Nanobody design against prostate and testis expressed protein 1

The target was prostate and testis expressed protein 1 from Manis, possibly a single domain of it.

Target sequence: MTEIVQCRMCHLQFPGEECSRGRGICAAAKEEACTTGRIFKNDGTPWLTFMGCLKNCANVNRIKWSAYLVDFRCCRGSDLCNEDL

Starting nanobody, numbered sequentially like the target: EVQLVESGGGLVQAGGSLRLSCVASGITIENEFLAWYRQPPGNERDWVATIILDSPHYADSVKGRFTVSRDNAKNTLYLQMNSLEPEDTATYYCWDIFHHIWGQGTLVTVSS

Predicted structure:
Amino acid sequence: MTEIVQCRMCHLQFPGEECSRGRGICAAAKEEACTTGRIFKNDGTPWLTFMGCLKNCANVNRIKWSAYLVDFRCCRGSDLCNEDL
Amino acid sequence: EVQLVESGGGLVQAGGSLRLSCVASGITIENEFLAWYRQPPGNERDWVATIILDSPHYADSVKGRFTVSRDNAKNTLYLQMNSLEPEDTATYYCWDIFHHIWGQGTLVTVSS
């Protein structure tokens, strides 16, 4: 394992489906981590997932983003670790 | 009313540069999920770049040549395009995913 970890990149993924747009890989540098962000509607219904490389990534719940709520999860333990989050 | 207006397109020779702007009104772009897409002539819209919490992400075809950025004070999303190639010829759109709003697009033509 190097200082760089490879992460799943997905611009948009609907629940229960494969990545619909922007499937790929990004390289997370030392200050970055692999992320999976899950976007929920106000009523708690899952809407969209995105995956990528995020600077200063932290595990957080229910961050308000516009009219939506987002859970972020972060990992660096292995390549593509965010696919399992 | 939420509106997105792209500008900065034009005719440029291969190897050249352009900066596109997407000015938003009716929303605060810092709180939105925005992306650049492009539609080459006769083809579907393809994802180009997204910025998530100040972390940019790029399609492989533009990585290293394009830079997405945001100016929150001007409520504007930018796409800096360098080392342009003829295959970059397309109408470029910005998209607000949360509001399902597209701009009208700005045409970029790259000549050889």
């Amino acid at each position: 394992m190097t200082e760089i970890v490879q992460c799943r990149m997905c611009h948009l993924q609907f629940p229960g489906e494969e990545c619909s747009r922007g499937r790929g890989i990004c390289a997370a540098a030392k200050e970055e981590a692999c992320t999976t962000g899950r976007i929920f509607k106000n009523d708690g219904t899952p809407w969209l997932t995105f995956m990528g490389c995020l600077k200063n990534c932290a595990n957080v719940n229910r961050i308000k983003w516009s009219a939506y709520l987002v859970d972020f999860r972060c990992c660096r333990g292995s390549d593509l670790c965010n696919e399992d989050l | 009313e939420v509106q997105l207006v792209e500008s900065g397109g034009g005719l440029v020779q291969a190897g050249g540069s352009l900066r596109l702007s997407c000015v938003a009104s009716g929303i605060t772009i810092e709180n939105e999920f925005l992306a650049w897409y492009r539609q080459p002539p006769g083809n579907e819209r393809d994802w180009v770049a997204t910025i998530i919490l100040d972390s940019p992400h790029y399609a492989d075809s533009v990585k290293g040549r394009f830079t997405v950025s945001r100016d929150n004070a001007k409520n504007t999303l930018y796409l800096q395009m360098n080392s342009l190639e003829p295959e970059d010829t397309a109408t470029y759109y910005c998209w607000d995913i949360f509001h399902h709003i597209w701009g009208q697009g700005t045409l970029v033509t790259v000549s050889s």

All structures and binding effects described here were computed, and none is an experimental finding.

The first mutant made N31E, T50P and F98Q in the starting nanobody, the initial template. Asn31 had a backbone hydrogen bond to the target's Trp65, Thr50 hydrogen-bonded to the target's His11, and Phe98 in CDR3 lay against the target's Ile39, Trp47, Trp65, Ser66 and Tyr68. Predicted affinity was much lower, and no reliable complex emerged. Glutamine probably suited that largely aromatic patch badly, and proline may have distorted the strand leading into CDR2.

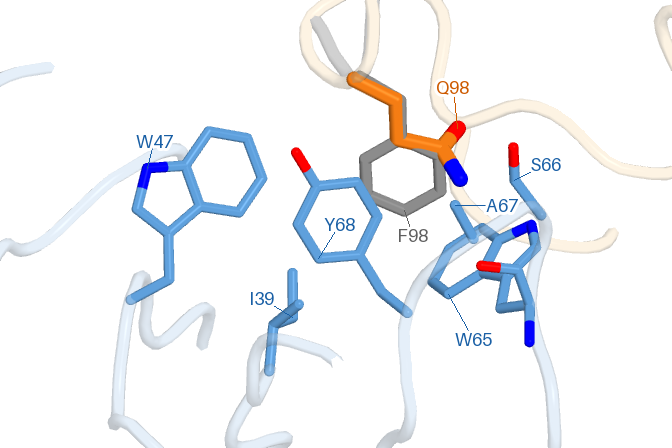
F98Q on the template's pose near target Trp47, Trp65 and Tyr68, with the old side chain gray, the new one orange and target residues blue. Here and below, any dashes link polar atoms that lie close in one sampled model; the text follows the consensus of the predictions, so the two can differ.

F33M, H57M and H100D came next. Phe33 in CDR1 touched the target's His11, Ile39, Phe50 and Trp65, His57 in CDR2 met its Met9, Gly52 and Cys53, and His100 rested on its Trp47. The mutant was a poorer predicted binder. Met33 lost His11 and Ile39, Met57 lost the hydrogen bond to the Cys53 backbone, and Asp100 only grazed the target's Arg21. The flexible methionines probably covered less surface than the rings they replaced.

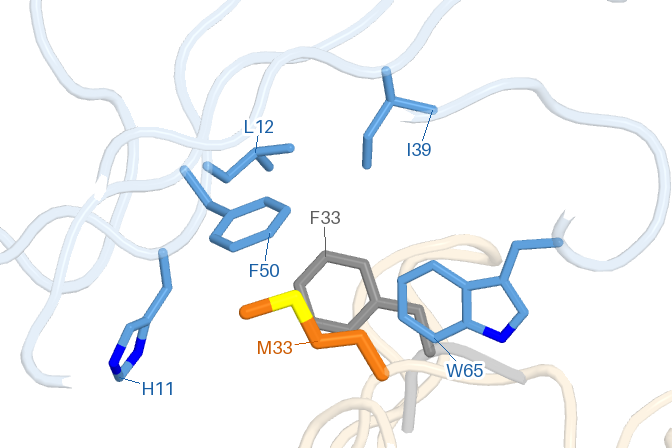
F33M beside target His11, Ile39, Phe50 and Trp65.

F33I and F98R replaced both phenylalanines flanking the target's Trp65, while S55D changed a serine that touched the target's Leu54 and hydrogen-bonded to its Lys55 backbone. The set was predicted to be very harmful. With no dependable pose, the cause is uncertain, but it removed rings and put charges against mostly nonpolar surface.

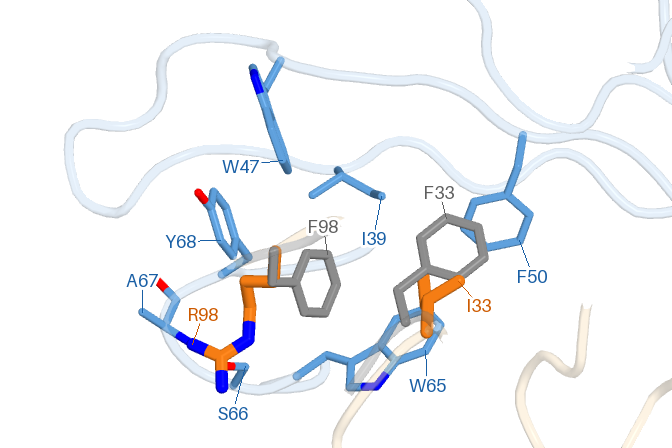
F98R and F33I on the template's pose, near target Ile39, Trp47, Phe50 and Trp65.

Another mutant combined I52S, F98Y and H100F. Ile52 leaned on the target's Phe50, and both Phe98 and His100 touched the target's Trp47. It was a far poorer predicted binder, with no settled position on the target. Serine may have left Phe50 uncovered, or the larger CDR3 side chains may have crowded each other.

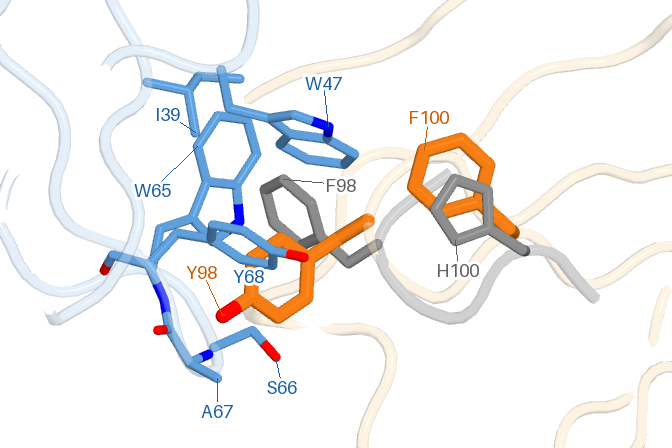
F98Y and H100F on the template's pose, near target Trp47, Trp65 and Tyr68.

N31S, I52G and I97E altered residues that met the target's Trp65, Phe50 and Leu12, respectively. Predicted affinity fell sharply, and the complex could not be modelled with confidence. Glycine offered Phe50 no side chain, and glutamate brought a charge next to a leucine, either of which could have been costly.

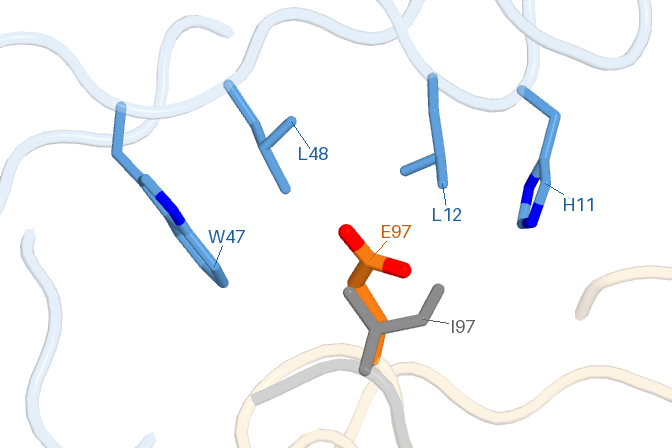
I97E on the template's pose, near target His11, Leu12 and Leu48.

E32Y, I97Y and F98V changed the nanobody's Glu32, which hydrogen-bonded to the target's Ser66, along with Ile97 on Leu12 and Phe98 in the aromatic patch. These mutations were predicted to be strongly harmful and gave no trustworthy pose. Moving the ring from position 98 to 97 plausibly underfilled one site and overfilled the other.

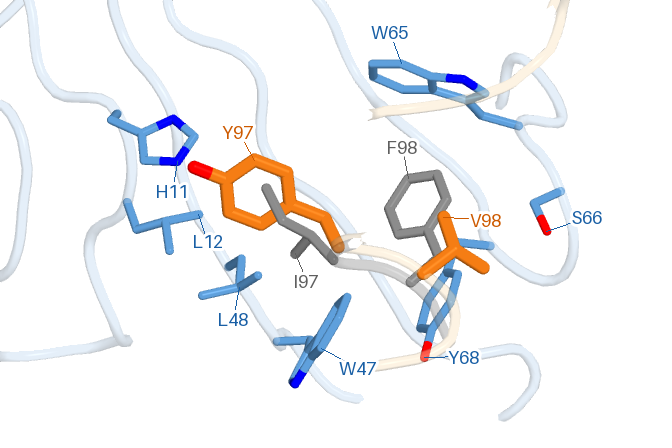
F98V and I97Y on the template's pose, near target Leu12, Trp47, Trp65 and Tyr68.

N31D, L53I and H57F followed. Asn31 bonded through the backbone to the target's Trp65, Leu53 touched the target's Leu54 and Phe72, and His57 lay by Met9, Gly52 and Cys53. This mutant was a better predicted binder and became the template. Phe57 settled against the target's Thr35, Phe50 and Leu54, Ile53 shifted to Ile63, Trp65 and Val70, and Asp31 made only faint contact. The nanobody's Phe33 also traded Phe50 for Leu12 and Leu48. Better nonpolar packing by CDR2 probably outweighed the lost hydrogen bonds, though no single mutation can be credited.

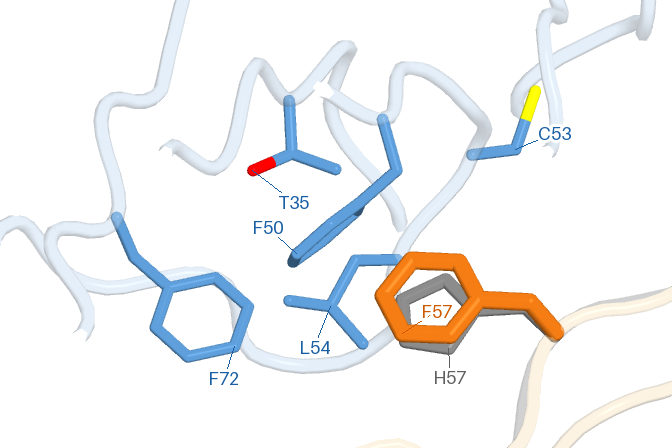
H57F, with the old nanobody laid onto the new pose, near target Thr35, Phe50, Leu54 and Phe72.

On that template, I53W, Y58F and I97T changed the isoleucine facing the target's Ile63, Trp65 and Val70, a tyrosine that brushed its Met9, and the isoleucine on its Leu12. Predicted affinity was far lower, with no credible pose. Tryptophan may have been too bulky for its site, and threonine too polar for Leu12.

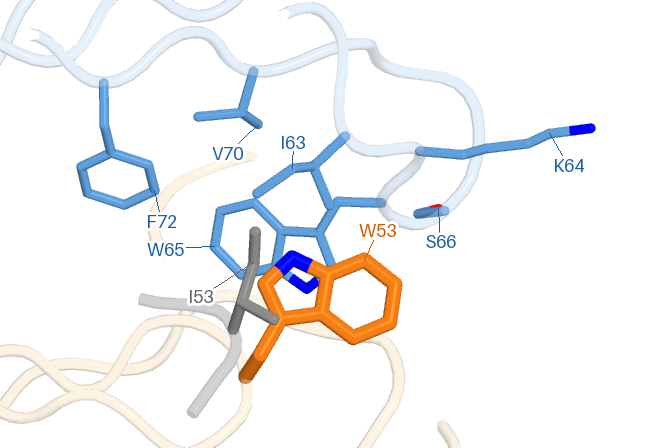
I53W on the template's pose, near target Ile63, Trp65, Val70 and Phe72.

I51P, I53V and F98Y were then combined. Ile51 scarcely reached the target's Trp65, Ile53 sat against it, and Phe98 now met the target's Trp47, Trp65, Ser66 and Tyr68. The result was a much poorer predicted binder whose placement was uncertain. Proline could have disrupted the base of CDR2, although Tyr98 had by now appeared twice in mutants that fared badly.

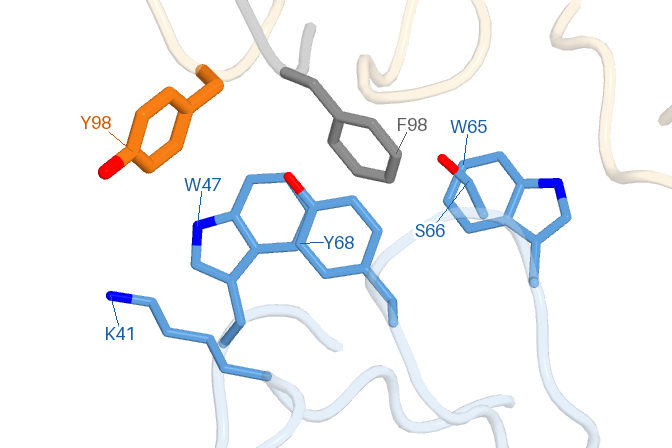
F98Y beside target Lys41, Trp47, Trp65 and Tyr68.

In the mutant carrying D31H, I52V and I97D, the old residues had lightly touched the target's Trp65 and Ser66, packed against Phe50 and Trp65, and rested on Leu12, respectively. The combination was predicted to be harmful. His31 met Ser66 and Val52 kept the isoleucine's partners. Asp97 hydrogen-bonded to the target's His11, but both it and Phe33 lost touch with Leu12. The new bond apparently did not repay that loss of nonpolar contact.

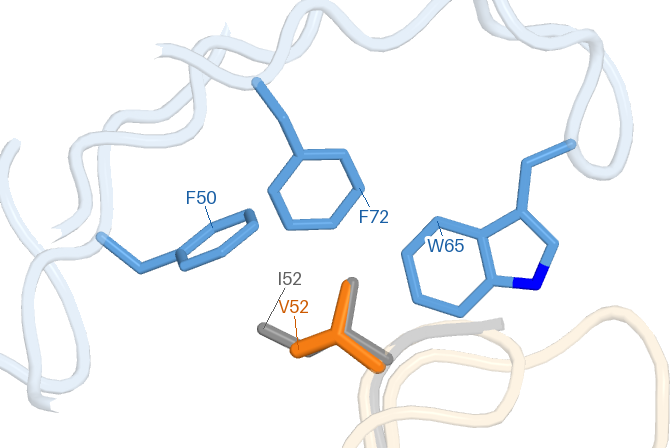
I52V beside target Phe50, Trp65 and Phe72.

I52V appeared again with T50H and I97V, where Thr50 had lain against the target's His11 and Ile97 against its Leu12. Predicted affinity was higher, and this mutant took over as the template. His50 added a hydrogen bond to His11, while both valines preserved the isoleucines' contacts. Elsewhere, the nanobody's Glu30 gained a backbone hydrogen bond to the target's Trp65, and Ser55 reached Leu54 and Phe72. The histidine may have helped most. Since Val52 was tolerated here, the previous mutant more likely suffered from Asp97 or His31.

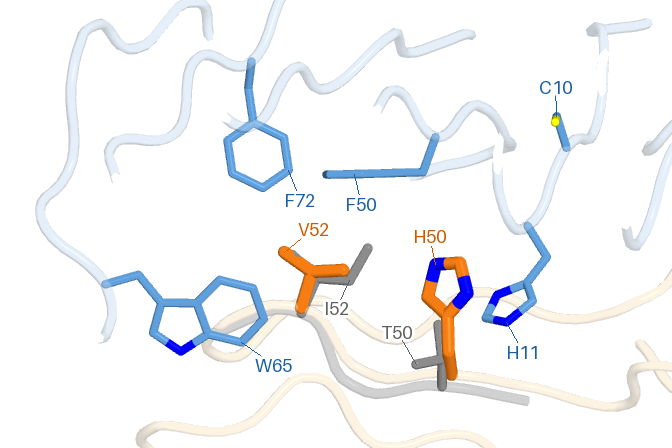
I52V and T50H beside target His11, Phe50 and Trp65.

I29V, S55A and A59I involved Ser55, on the target's Leu54 and Phe72, and two residues with no consistent target contact. Together they were predicted to be helpful, and they were carried into the template. Ala55 kept the serine's partners, Ile59 reached the target's Met9, and His50 picked up Phe50, while Val29 stayed out of the interface. Removing a hydroxyl from a nonpolar site and extending the contact to Met9 are both plausible reasons.

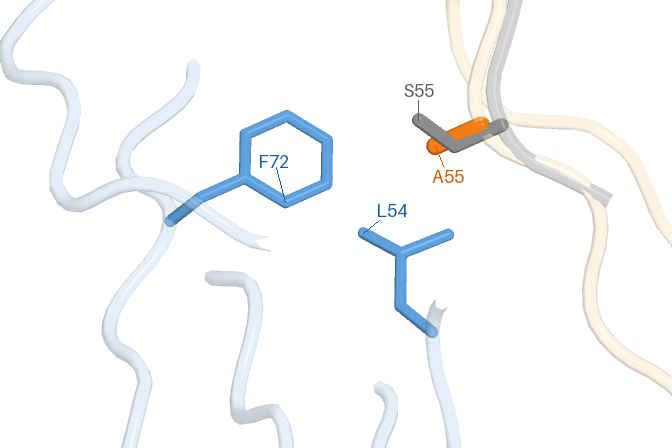
S55A beside target Leu54 and Phe72.

Next were D31A, F33W and P56L. Asp31 by now had a backbone hydrogen bond to the target's Ser66, Phe33 sat among the target's His11, Leu12, Ile39, Leu48 and Trp65, and Pro56 skimmed Cys53 and Leu54. The mutant was a far poorer predicted binder and lacked a reliable pose. Tryptophan may not have fitted so enclosed a site, and losing proline may have loosened CDR2.

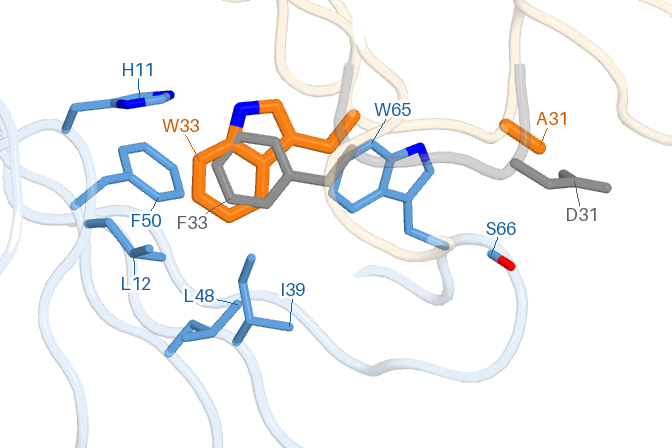
F33W and D31A beside target His11, Leu12, Ile39, Trp65 and Ser66.

A55K, V97I and F98W enlarged Ala55 on the target's Leu54 and Phe72, Val97 on its Leu12, and Phe98 on its Ile39, Trp47, Trp65 and Tyr68. Predicted affinity was much lower. Lys55 and Ile97 kept the same partners, Trp98 exchanged Ile39 for Ser66, and the nanobody's Tyr37 lost its hydrogen bond to the target's Arg21. Such modest changes do not explain the size of the drop. Earlier templates had carried Ile97, which makes the lysine and tryptophan likelier causes.

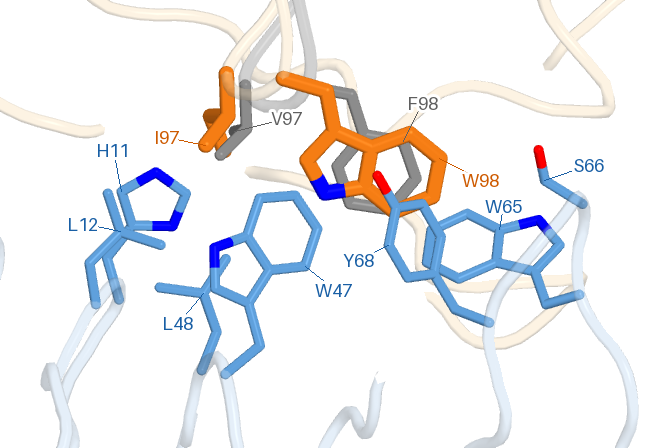
F98W and V97I beside target Leu12, Trp47, Trp65 and Tyr68.

F33T, I53A and Y58W changed Phe33 and Ile53, both against the target's Trp65 and nearby nonpolar residues, and Tyr58 at the edge of its Met9. They were predicted to be very harmful, and no convincing complex formed. Shrinking both side chains around Trp65 probably left gaps that a peripheral tryptophan could not offset.

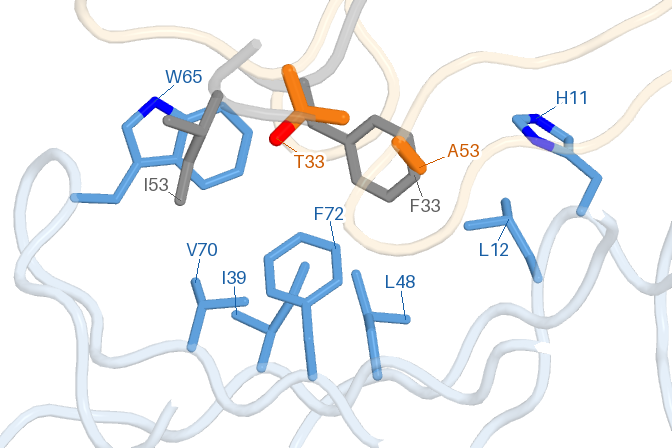
F33T and I53A on the template's pose, near target Leu12, Ile39, Trp65 and Val70.

H50N, I51L and F98L replaced the histidine bonded to the target's His11, an isoleucine with no lasting target contact, and the phenylalanine in the aromatic patch. This was a much poorer predicted binder. Asn50 hardly reached His11, Leu51 stayed clear of the target, and Leu98 kept the target's Trp47 and Tyr68 but lost Ile39 and Trp65. The nanobody's Tyr37 and Trp47 also lost hydrogen bonds to Arg21 and His11, respectively. The smaller side chains seem to have weakened separate anchoring sites at once.

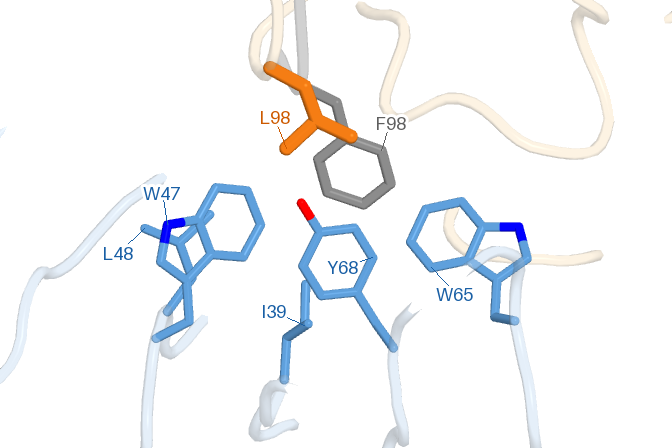
F98L beside target Ile39, Trp47, Trp65 and Tyr68.

F33V, H50L and I59N altered Phe33 and His50, which both touched the target's His11, and Ile59 on its Met9. Predicted affinity dropped steeply, leaving the pose unresolved. Valine probably underfilled the phenylalanine's site, leucine could not supply the side-chain hydrogen bond, and asparagine was a polar partner for methionine.

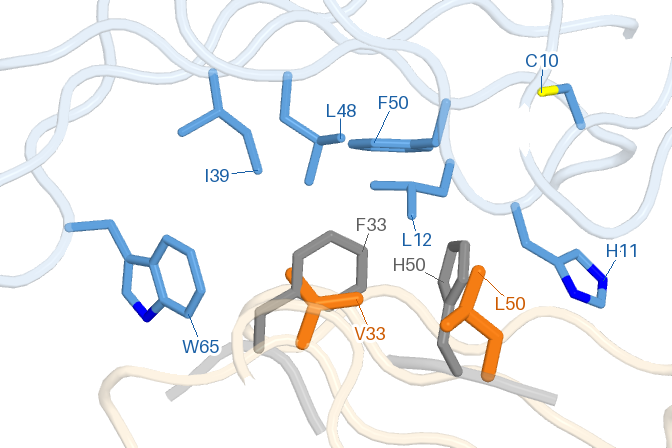
F33V and H50L beside target His11, Leu12, Ile39 and Phe50.

E32N, A55S and F57S acted on the nanobody's Glu32, barely within reach of the target's Trp65, on Ala55 beside Leu54 and Phe72, and on Phe57, which spanned the target's Thr35, Phe50, Gly52, Cys53, Leu54 and Phe72. The set was predicted to be strongly harmful and yielded no dependable pose. Ser55 had been workable in earlier templates, so losing the ring at 57 is the likelier explanation.

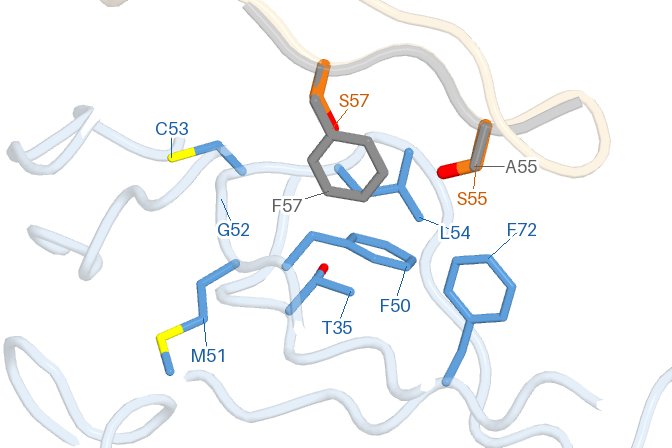
F57S and A55S on the template's pose, near target Thr35, Phe50, Leu54 and Phe72.

F57G, I59P and F98L changed that same broadly packed ring, the isoleucine on the target's Met9, and the CDR3 ring against its Trp47 and Trp65. The mutant was a far poorer predicted binder, with no well-defined complex. It probably gave up too much packing in both loops, and glycine and proline may also have reshaped CDR2.

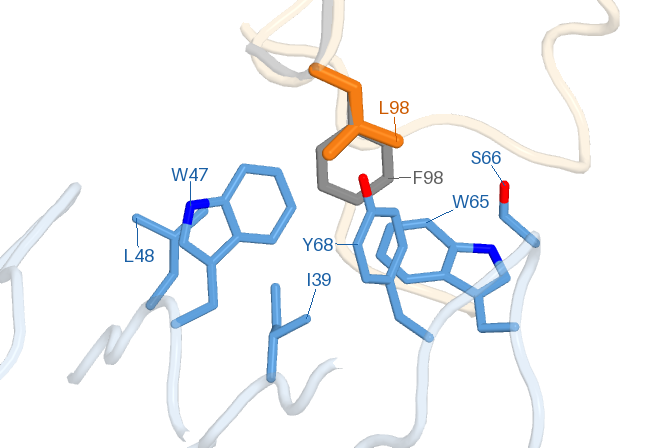
F98L on the template's pose, near target Ile39, Trp47, Trp65 and Tyr68.

The best design overall was the template carrying I29V, N31D, T50H, I52V, L53I, S55A, H57F, A59I and I97V. It was a much better predicted binder than the starting nanobody, and its interface was modelled with confidence.

Final sequence: EVQLVESGGGLVQAGGSLRLSCVASGITVEDEFLAWYRQPPGNERDWVAHIVIDAPFYIDSVKGRFTVSRDNAKNTLYLQMNSLEPEDTATYYCWDVFHHIWGQGTLVTVSS

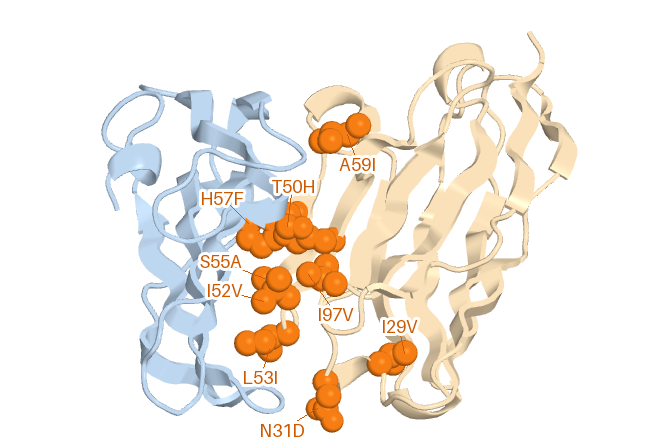
The final complex, with the target pale blue, the nanobody pale orange and side chains that differ from the start as orange spheres.

The predictions favor a largely nonpolar interface built on the nanobody's phenylalanines. Phe33 sat among the target's His11, Leu12, Ile39, Leu48 and Trp65, Phe57 covered its Phe50, Leu54 and Phe72, and Phe98 met its Ile39, Trp47, Trp65 and Tyr68. Every mutant that replaced one of these was a poorer predicted binder, even with another aromatic residue, although other mutations always came along.

Around those rings, the predictions favor small to medium aliphatic side chains: valine at 52 for the target's Phe50 and Trp65, isoleucine at 53 for Ile63 and Val70, alanine at 55 for Leu54 and Phe72, isoleucine at 59 for Met9, and valine or isoleucine at 97 for Leu12. The main polar site was the target's His11, hydrogen-bonded by the nanobody's His50, Tyr37 and Trp47. At the margins, nanobody positions 30 and 31 made backbone hydrogen bonds to the target's Trp65 and Ser66, and the framework's Lys63 formed a salt bridge with the target's Glu32.

The predictions argue against charges at 55, 97 or 98, against shrinking or enlarging the phenylalanines, and against adding proline or glycine in CDR2. Because the mutations were always made in groups, each preference remains an inference.